The target is the bacterial UPF0251 protein BXY64_1991.

Target sequence: MPRRTRLRKVVEPPRFKGYRPYGVNSKRRESIELLYEEYEAIKLADYDLMNHKEAAEIMGISRPTFARIYEAARRKIAQALVEAKNIKTVYGNAIMDKDWFVCNKCHARFNIPKTMTSDKCPACNSNDIESLNK

Starting nanobody, numbered sequentially rather than by an antibody scheme: EVQLVESGGGVVQPGGSLRLSCAASGFKLLAYEMAWYRQAAGIERELIASIRGRRRIYYVDSVKGRFTISRDNSENTMYLQMNSLRAEDTGLYYCARSYYPNPINDYWGQGTLVTVSS

The two are predicted to dock like this:
């Protein structure tokens, strides 16, 4: 029964809660759940243009594990595009080295450096912030 | 432990060139947005160039065409090639690790001084 769960290092969370397609009938139903590690895999391989060995090293996982996460991420994105489904980001099996927050007023996502003493949103100065780390 | 160490600063005549280095340890440069900042005397630090991933590069207008940011991922080192230097380029140059578009940088180098003297 015990499956070894290796947490995946994620440098930063997605900046958004999700995506919704435009121009479809108003029957937006199911969301494709994109995990933080799946988002990270797409970012490292397709946005940052790292090879799989480099990306796996950054995420603290094996290259085969990275390839599986990456393939799952690509399939989810393709499904959302072809079927016009929403994408919703979900924490998943991730670990982030820093404490990340979302501002409930302006929806900015940010970390608070250890040298700061303020608990305020850096974008709008609101005190209404919430932890993103699970 | 995260560390950033700049080198390559010095005294140069106008029109000259310098190459700055930022050696990083404790993290992979490729995973983060990295930046060069410049601070002239009595002025706040100014972002002058940044790089993310293999191809996302920004330059402030005053250095565009004269400065080139690059990095060597195998050496985990970022560079700033500065050509056609001007007196206004004089200042303390810092490398920083940042979160685009967040202006908050979590680690800074100690800086390397560039003096462009006529």
């Amino acid at each position: 029964m015990p499956r070894r769960t290796r947490l995946r290092k994620v440098v930063e969370p997605p900046r958004f809660k999700g995506y919704r397609p435009y121009g479809v009938n108003s029957k937006r139903r199911e969301s494709i759940e994109l995990l933080y590690e799946e988002y990270e895999a797409i970012k490292l391989a397709d946005y940052d243009l790292m090879n799989h060995k480099e990306a796996a090293e950054i995420m603290g996982i094996s290259r085969p594990t990275f390839a599986r996460i990456y393939e799952a991420a690509r399939r989810k994105i393709a499904q959302a595009l072809v079927e016009a489904k929403n994408i919703k980001t979900v924490y998943g099996n991730a670990i982030m080295d820093k404490d990340w927050f979302v501002c409930n007023k302006c929806h900015a996502r940010f970390n608070i450096p250890k040298t700061m003493t303020s608990d305020k949103c850096p974008a709008c100065n609101s005190n209404d912030i919430e932890s993103l780390n699970k | 432990e995260v560390q950033l160490v700049e080198s390559g600063g010095g005294v140069v005549q106008p029109g000259g060139s310098l190459r700055l280095s930022c050696a990083a340890s404790g993290f992979k440069l490729l995973a983060y947005e990295m930046a060069w900042y410049r601070q002239a005397a009595g002025i706040e630090r100014e972002l002058i160039a940044s790089i993310r991933g293999r191809r996302r590069i920004y330059y402030v207008d005053s250095v565009k065409g004269r400065f080139t940011i690059s990095r060597d991922n195998s050496e985990n080192t970022m560079y700033l090639q500065m050509n056609s230097l001007r007196a206004e380029d004089t200042g303390l140059y810092y490398c920083a690790r940042s979160y685009y578009p967040n202006p908050i940088n979590d680690y800074w180098g100690q800086g390397t001084l560039v003096t462009v003297s006529s």

All structures and binding changes described here are computed predictions, and none was measured.

The first variant changed A to I at position 31, in the nanobody's CDR1 loop. The starting design, which served as the reference, could not be placed reliably on the target, so the alanine's contacts were unknown. Predicted binding was weaker, and the mutation was dropped. The variant had no reliable placement either. Isoleucine's branched side chain may have needed more room than the site offered.

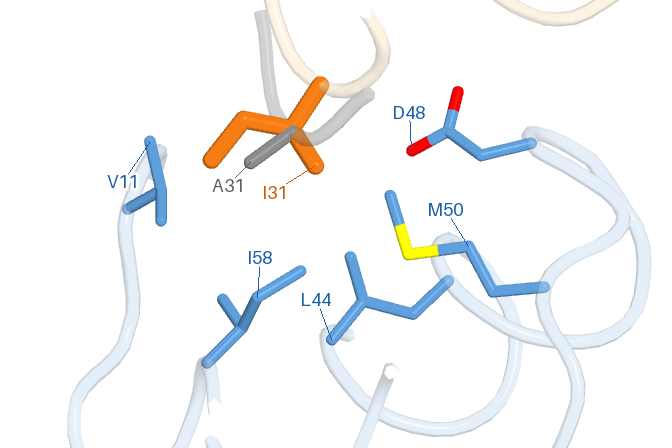
A to I at position 31, with the old side chain in gray, the new one in orange, and target residues V11, L44, D48, M50 and I58 in blue. Each close-up shows one of several predicted models, with close polar atoms joined by dashes; the discussion ignores those that don't recur across predictions.

Next came R to G at position 55 in CDR2, together with I to P at position 104 in CDR3. Neither original residue had known partners. Predicted binding was about the same, and the reference stayed. The pair removed a positive charge and probably loosened one loop while stiffening another, but how the nanobody sat on the target remained unclear.

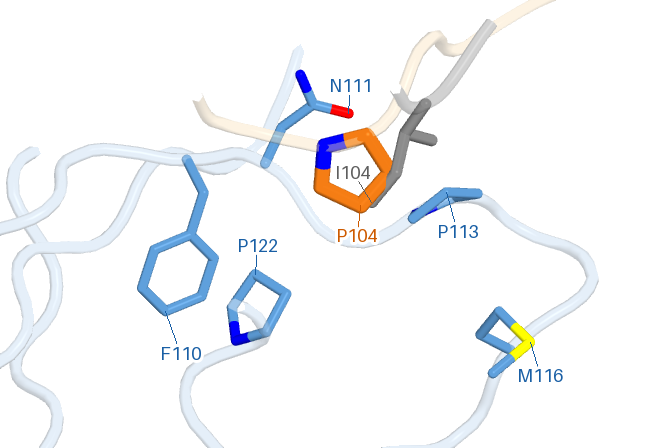
I to P at position 104, with target residues F110, N111, P113, M116 and P122.

Two CDR2 neighbors, also without assigned contacts, were then mutated: R to W at position 52 and G to H at position 53. This variant was predicted to bind worse and gave no dependable structure of the complex. Two adjacent rings could have crowded the loop, or the loss of arginine's charge or glycine's flexibility could have mattered.

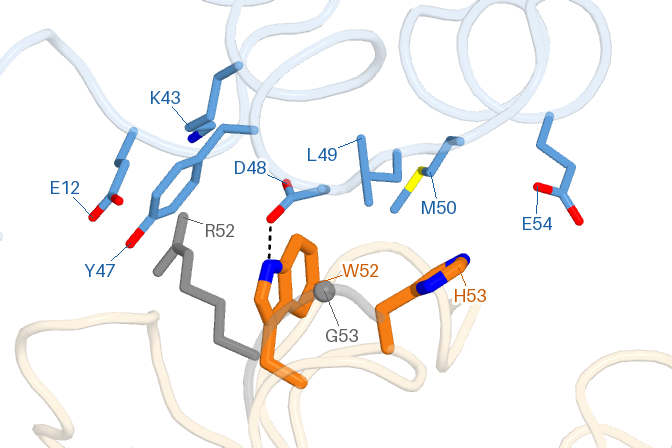
R to W at position 52 and G to H at position 53, with target residues including E12, K43, Y47, D48 and M50.

Another variant put aromatic residues in CDR1 and CDR3, with A to Y at position 31 and I to W at position 104. The combination was expected to hurt binding. No contacts could be trusted before or after, though a preference for a small residue at position 31 would fit both this result and the earlier isoleucine.

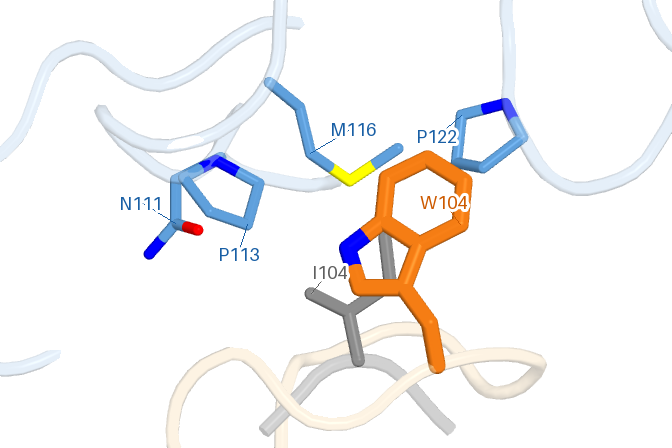
I to W at position 104, with target residues N111, P113, M116 and P122.

In CDR3, Y to I at position 99 and Y to E at position 100 replaced two tyrosines whose partners were undetermined. Predicted binding was weaker than for the reference, and the placement stayed uncertain. Tyrosine offers both a broad packing surface and a hydrogen-bonding hydroxyl, so giving up two at once was plausibly costly.

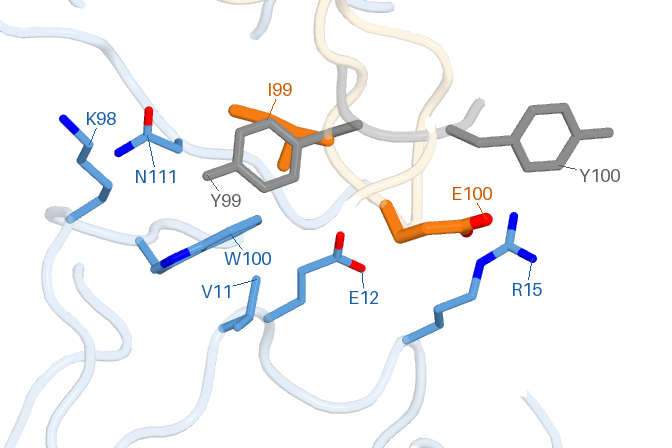
Y to I at position 99 and Y to E at position 100, with target residues V11, E12, R15, K98, W100 and N111.

G to Y at position 53 was then tried alone. This CDR2 mutation was expected to hurt, with no reliable contacts to explain why. Glycine fits tight spaces and adopts backbone angles that other residues find difficult, and the loop may have depended on either property.

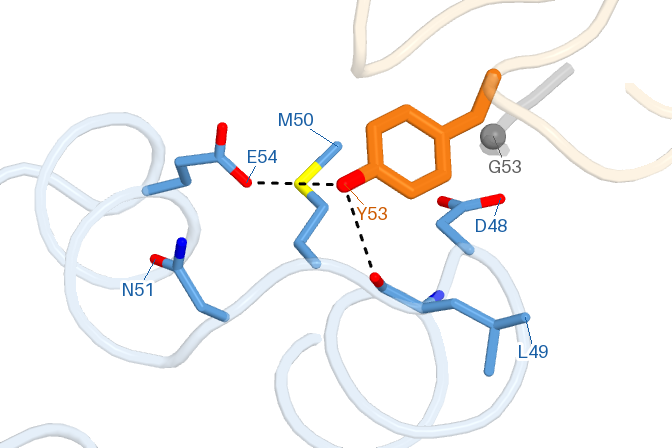
G to Y at position 53, with target residues D48, L49, M50, N51 and E54.

The neighboring residue also received a single mutation, R to L at position 52. The nanobody was predicted to bind worse. Its position on the target was again unresolved, but the result suggested that arginine's charge, reach or hydrogen bonding supplied something that a shorter hydrophobic side chain could not.

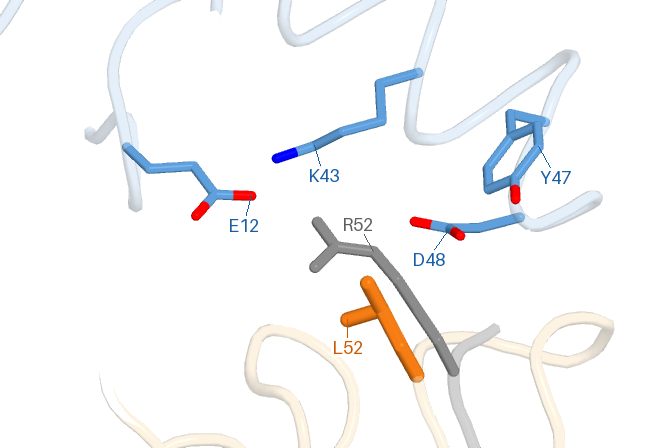
R to L at position 52, with target residues E12, K43, Y47 and D48.

Two CDR3 prolines with no established contacts were exchanged for small polar residues: P to S at position 101 and P to N at position 103. Predicted binding was essentially unchanged, and the pair was not kept. Replacing proline frees the backbone and restores an amide hydrogen, but no dependable interface emerged to show whether either was put to use.

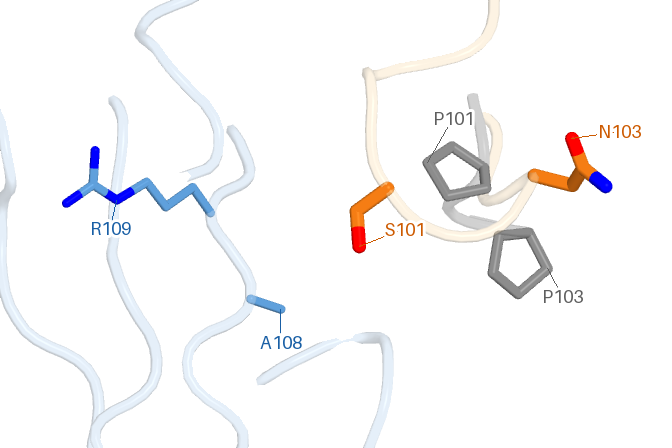
P to S at position 101 and P to N at position 103, with the old binder overlaid on the new pose beside target residues A108 and R109.

G to Y at position 53 returned, this time with Y to L at position 99 in CDR3. Predicted binding was weaker, and the contacts remained unknown. Since the mutation at position 53 had been unfavorable alone, this said little about the leucine.

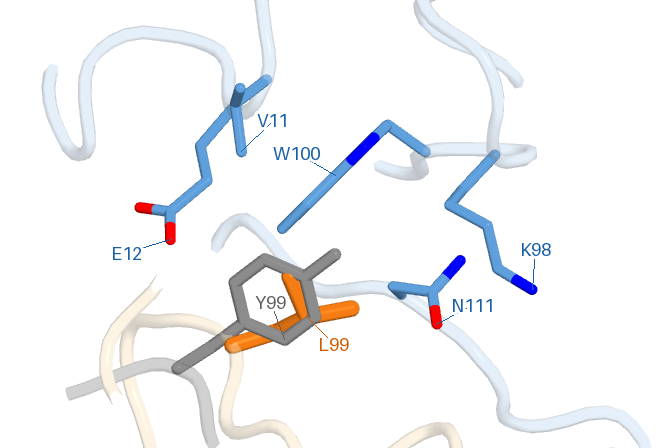
Y to L at position 99, with target residues V11, E12, K98, W100 and N111.

The next variant combined L to I at position 30 in CDR1 with I to V at position 104 in CDR3. It was predicted to bind worse, leaving the starting design as the reference. Both sites stayed hydrophobic, so side-chain shape or size may have mattered, although there was no trustworthy complex in which to check.

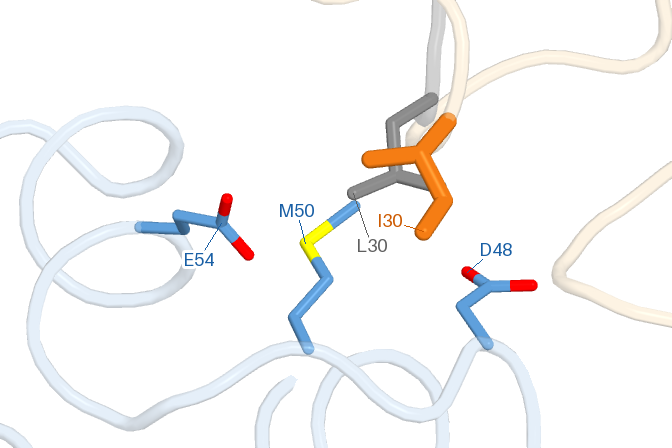
L to I at position 30, with target residues D48, M50 and E54.

K to L at position 28 in CDR1 was then paired with P to S at position 101 in CDR3. Neither old residue had identifiable partners. Predicted binding was stronger, and this variant became the reference.

The nanobody now had a well-defined position on the target. Its L28 rested against target E57 and I58, on a helix. Its S101 hydrogen-bonded to target E12 through both backbone and side chain, and lay against target R15. Leucine plausibly suited the nonpolar surface of I58, while serine offered two hydrogen bond donors that proline lacks. Still, the same serine had brought no predicted gain alongside asparagine at position 103, and neither mutation was tested alone, so the credit belonged to the pair.

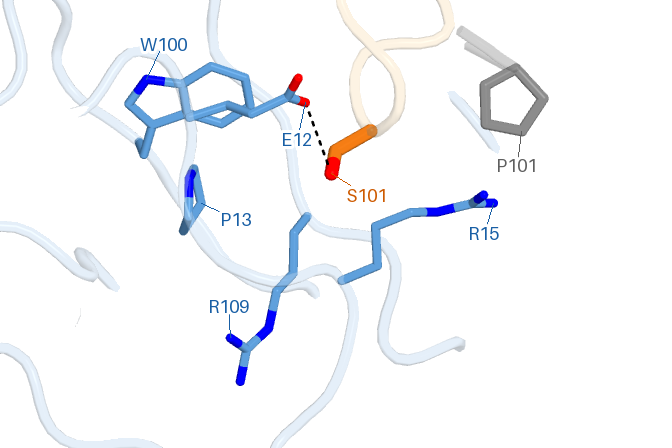
P to S at position 101, with the old binder overlaid on the new pose and target residues E12, P13, R15, W100 and R109.

On that background came Y to N at position 107, at the end of CDR3, where the tyrosine only grazed target K98 and K114. The mutation was expected to help and was carried into the reference.

The asparagine made no lasting contact with the target, but other interactions shifted. Binder R52 gained packing against target Y47. Binder Y99 traded packing against target E12 for a hydrogen bond to target D97. Binder Y100 lost its packing and hydrogen bond with target Y47 and bonded to the backbone of E12 instead. The benefit may therefore have been indirect, with removal of a bulky peripheral ring letting CDR3 settle differently.

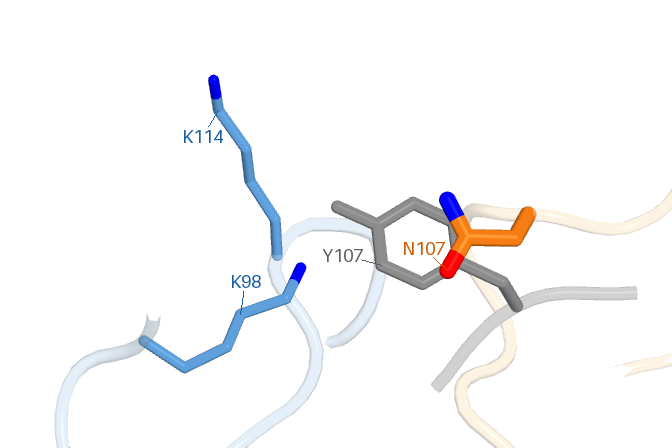
Y to N at position 107, with target residues K98 and K114.

The following variant changed G to K at position 53, where the glycine made only slight contact with target D48 and M50. Predicted binding was much weaker, so glycine stayed.

The lysine packed against both residues and formed a salt bridge with D48, while binder R56 gained a hydrogen bond to target Y47. However, binder R54 lost its hydrogen bonds to the backbone of target D48 and L49, and binder L30 lost its packing against target E54. Making room for a side chain apparently disturbed the close fit of CDR2, at a cost that a new salt bridge could not repay.

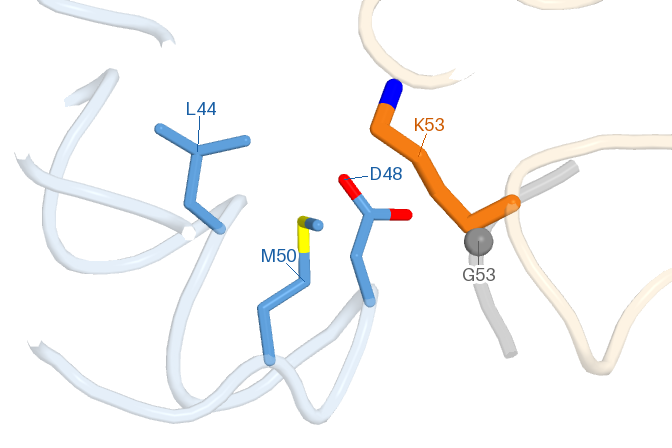
G to K at position 53, with target residues L44, D48 and M50.

L to V at position 30 and R to V at position 52 were tested together. In the reference, the leucine lay against target M50, E54 and I58. The arginine formed salt bridges with target E12 and D48 and packed against Y47, though it also sat near the target's positively charged K43.

The variant was predicted to bind far worse and was set aside. It could no longer be placed reliably on the target. Valine probably lacked the reach of either original residue, and it could not form salt bridges. The two effects could not be separated, but both positions had featured in earlier unfavorable variants.

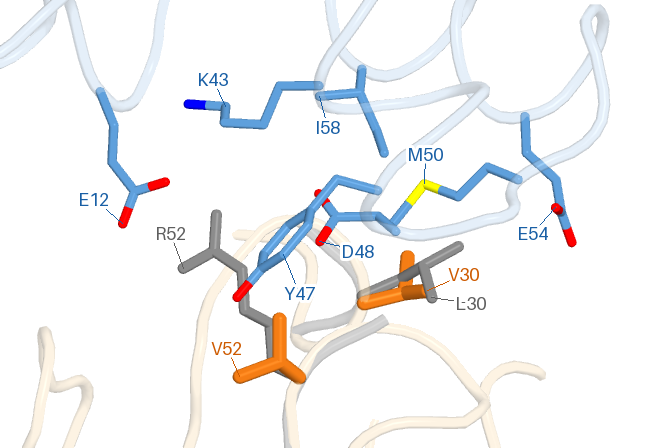
R to V at position 52 and L to V at position 30, overlaid on the earlier design's pose with target residues E12, K43, Y47, D48, M50, E54 and I58.

Next were R to A at position 55 in CDR2 and N to P at position 105 in CDR3. The arginine brushed target L49, and the asparagine had only marginal contact with target P113, T115 and M116. Together the mutations were expected to help, and both joined the reference.

Neither new residue engaged the target consistently. Elsewhere, binder R52 gained a hydrogen bond to target Y47 and moved away from K43, giving up its salt bridge with E12. Binder Y99 regained packing against target E12, binder Y100 gained packing against target K43, and binder Y32 lost a hydrogen bond to target D97. Proline may have steadied CDR3, or alanine may have eased repulsion in the arginine-rich CDR2, but these mixed changes did not establish a cause.

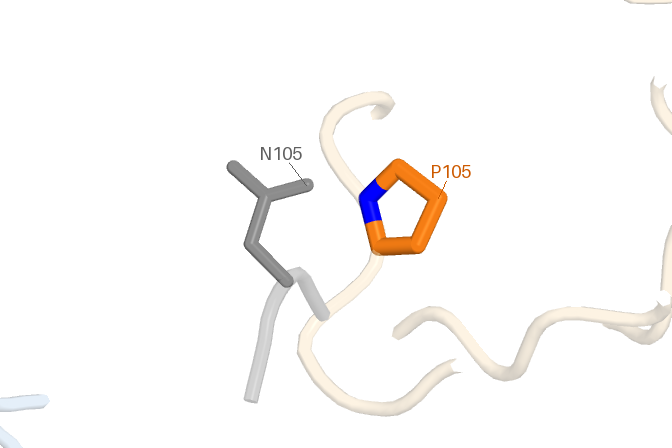
N to P at position 105, with the old binder overlaid on the new pose and no target residue near enough to draw.

Another variant combined G to L at position 53 with Y to R at position 100. The glycine still only skimmed target D48 and M50. The tyrosine packed against target K43, Y47 and D48, hydrogen-bonded to D48, and bonded to E12 through its own backbone. Predicted binding was weaker, and neither mutation was kept.

The leucine made little more contact than glycine had. The arginine kept the backbone bond and the packing against K43 and Y47, and formed a salt bridge with D48. Binder Y32 and R97 gained polar contacts with target D97, and binder R54 gained packing against target Y47. But binder R52 lost its hydrogen bond to Y47, and R54 again lost its bonds to the backbone of D48 and L49. That echo of the lysine variant pointed toward position 53, although losing the tyrosine may also have contributed.

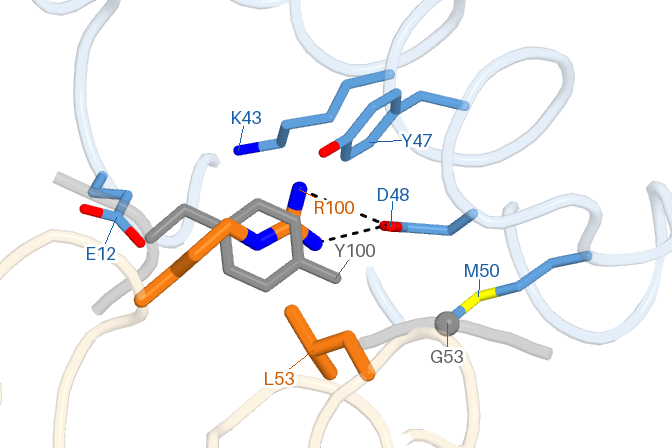
Y to R at position 100 and G to L at position 53, with target residues E12, K43, Y47, D48 and M50.

The best design in the series carried K to L at position 28, R to A at position 55, P to S at position 101, N to P at position 105 and Y to N at position 107. It was predicted to bind far better than the starting nanobody, with a confidently modelled interface.

Its sequence: EVQLVESGGGVVQPGGSLRLSCAASGFLLLAYEMAWYRQAAGIERELIASIRGRARIYYVDSVKGRFTISRDNSENTMYLQMNSLRAEDTGLYYCARSYYSNPIPDNWGQGTLVTVSS

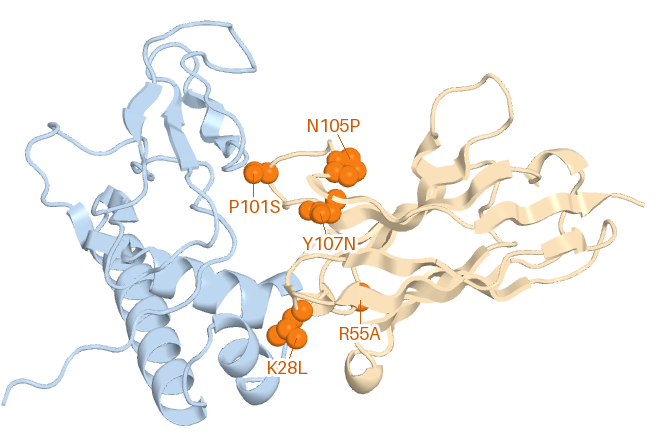
The whole final complex, with the target in pale blue, the binder in pale orange and the side chains that differ from the start as orange spheres.

For this target, the predictions favored hydrophobic packing from CDR1. Binder L28, L30 and a small A31 gathered around target I58, with L30 also reaching M50 and Y32 covering V11. In CDR3, they favored two aromatic residues followed by a small hydrogen bond donor: Y99 against target V11, E12 and W100, Y100 against the helix bearing K43, Y47 and D48, and S101 bonded to E12.

In CDR2, the preferred arrangement was long, hydrogen-bonding arginines around a glycine at position 53. Binder R52 and R56 engaged target Y47, while binder R54 held the backbone of target D48 and L49 and formed a salt bridge with target E54. Away from these contacts, the favored design had compact residues at positions 55, 105 and 107.

The predictions argued most consistently against replacing G53 or putting a hydrophobic residue in place of R52. They also disfavored enlarging A31 and, on the evidence of paired mutations only, altering L30, Y99 or Y100. An extra salt bridge to target D48 was not enough in either variant that lost CDR2's hydrogen bonds to the backbone of D48 and L49.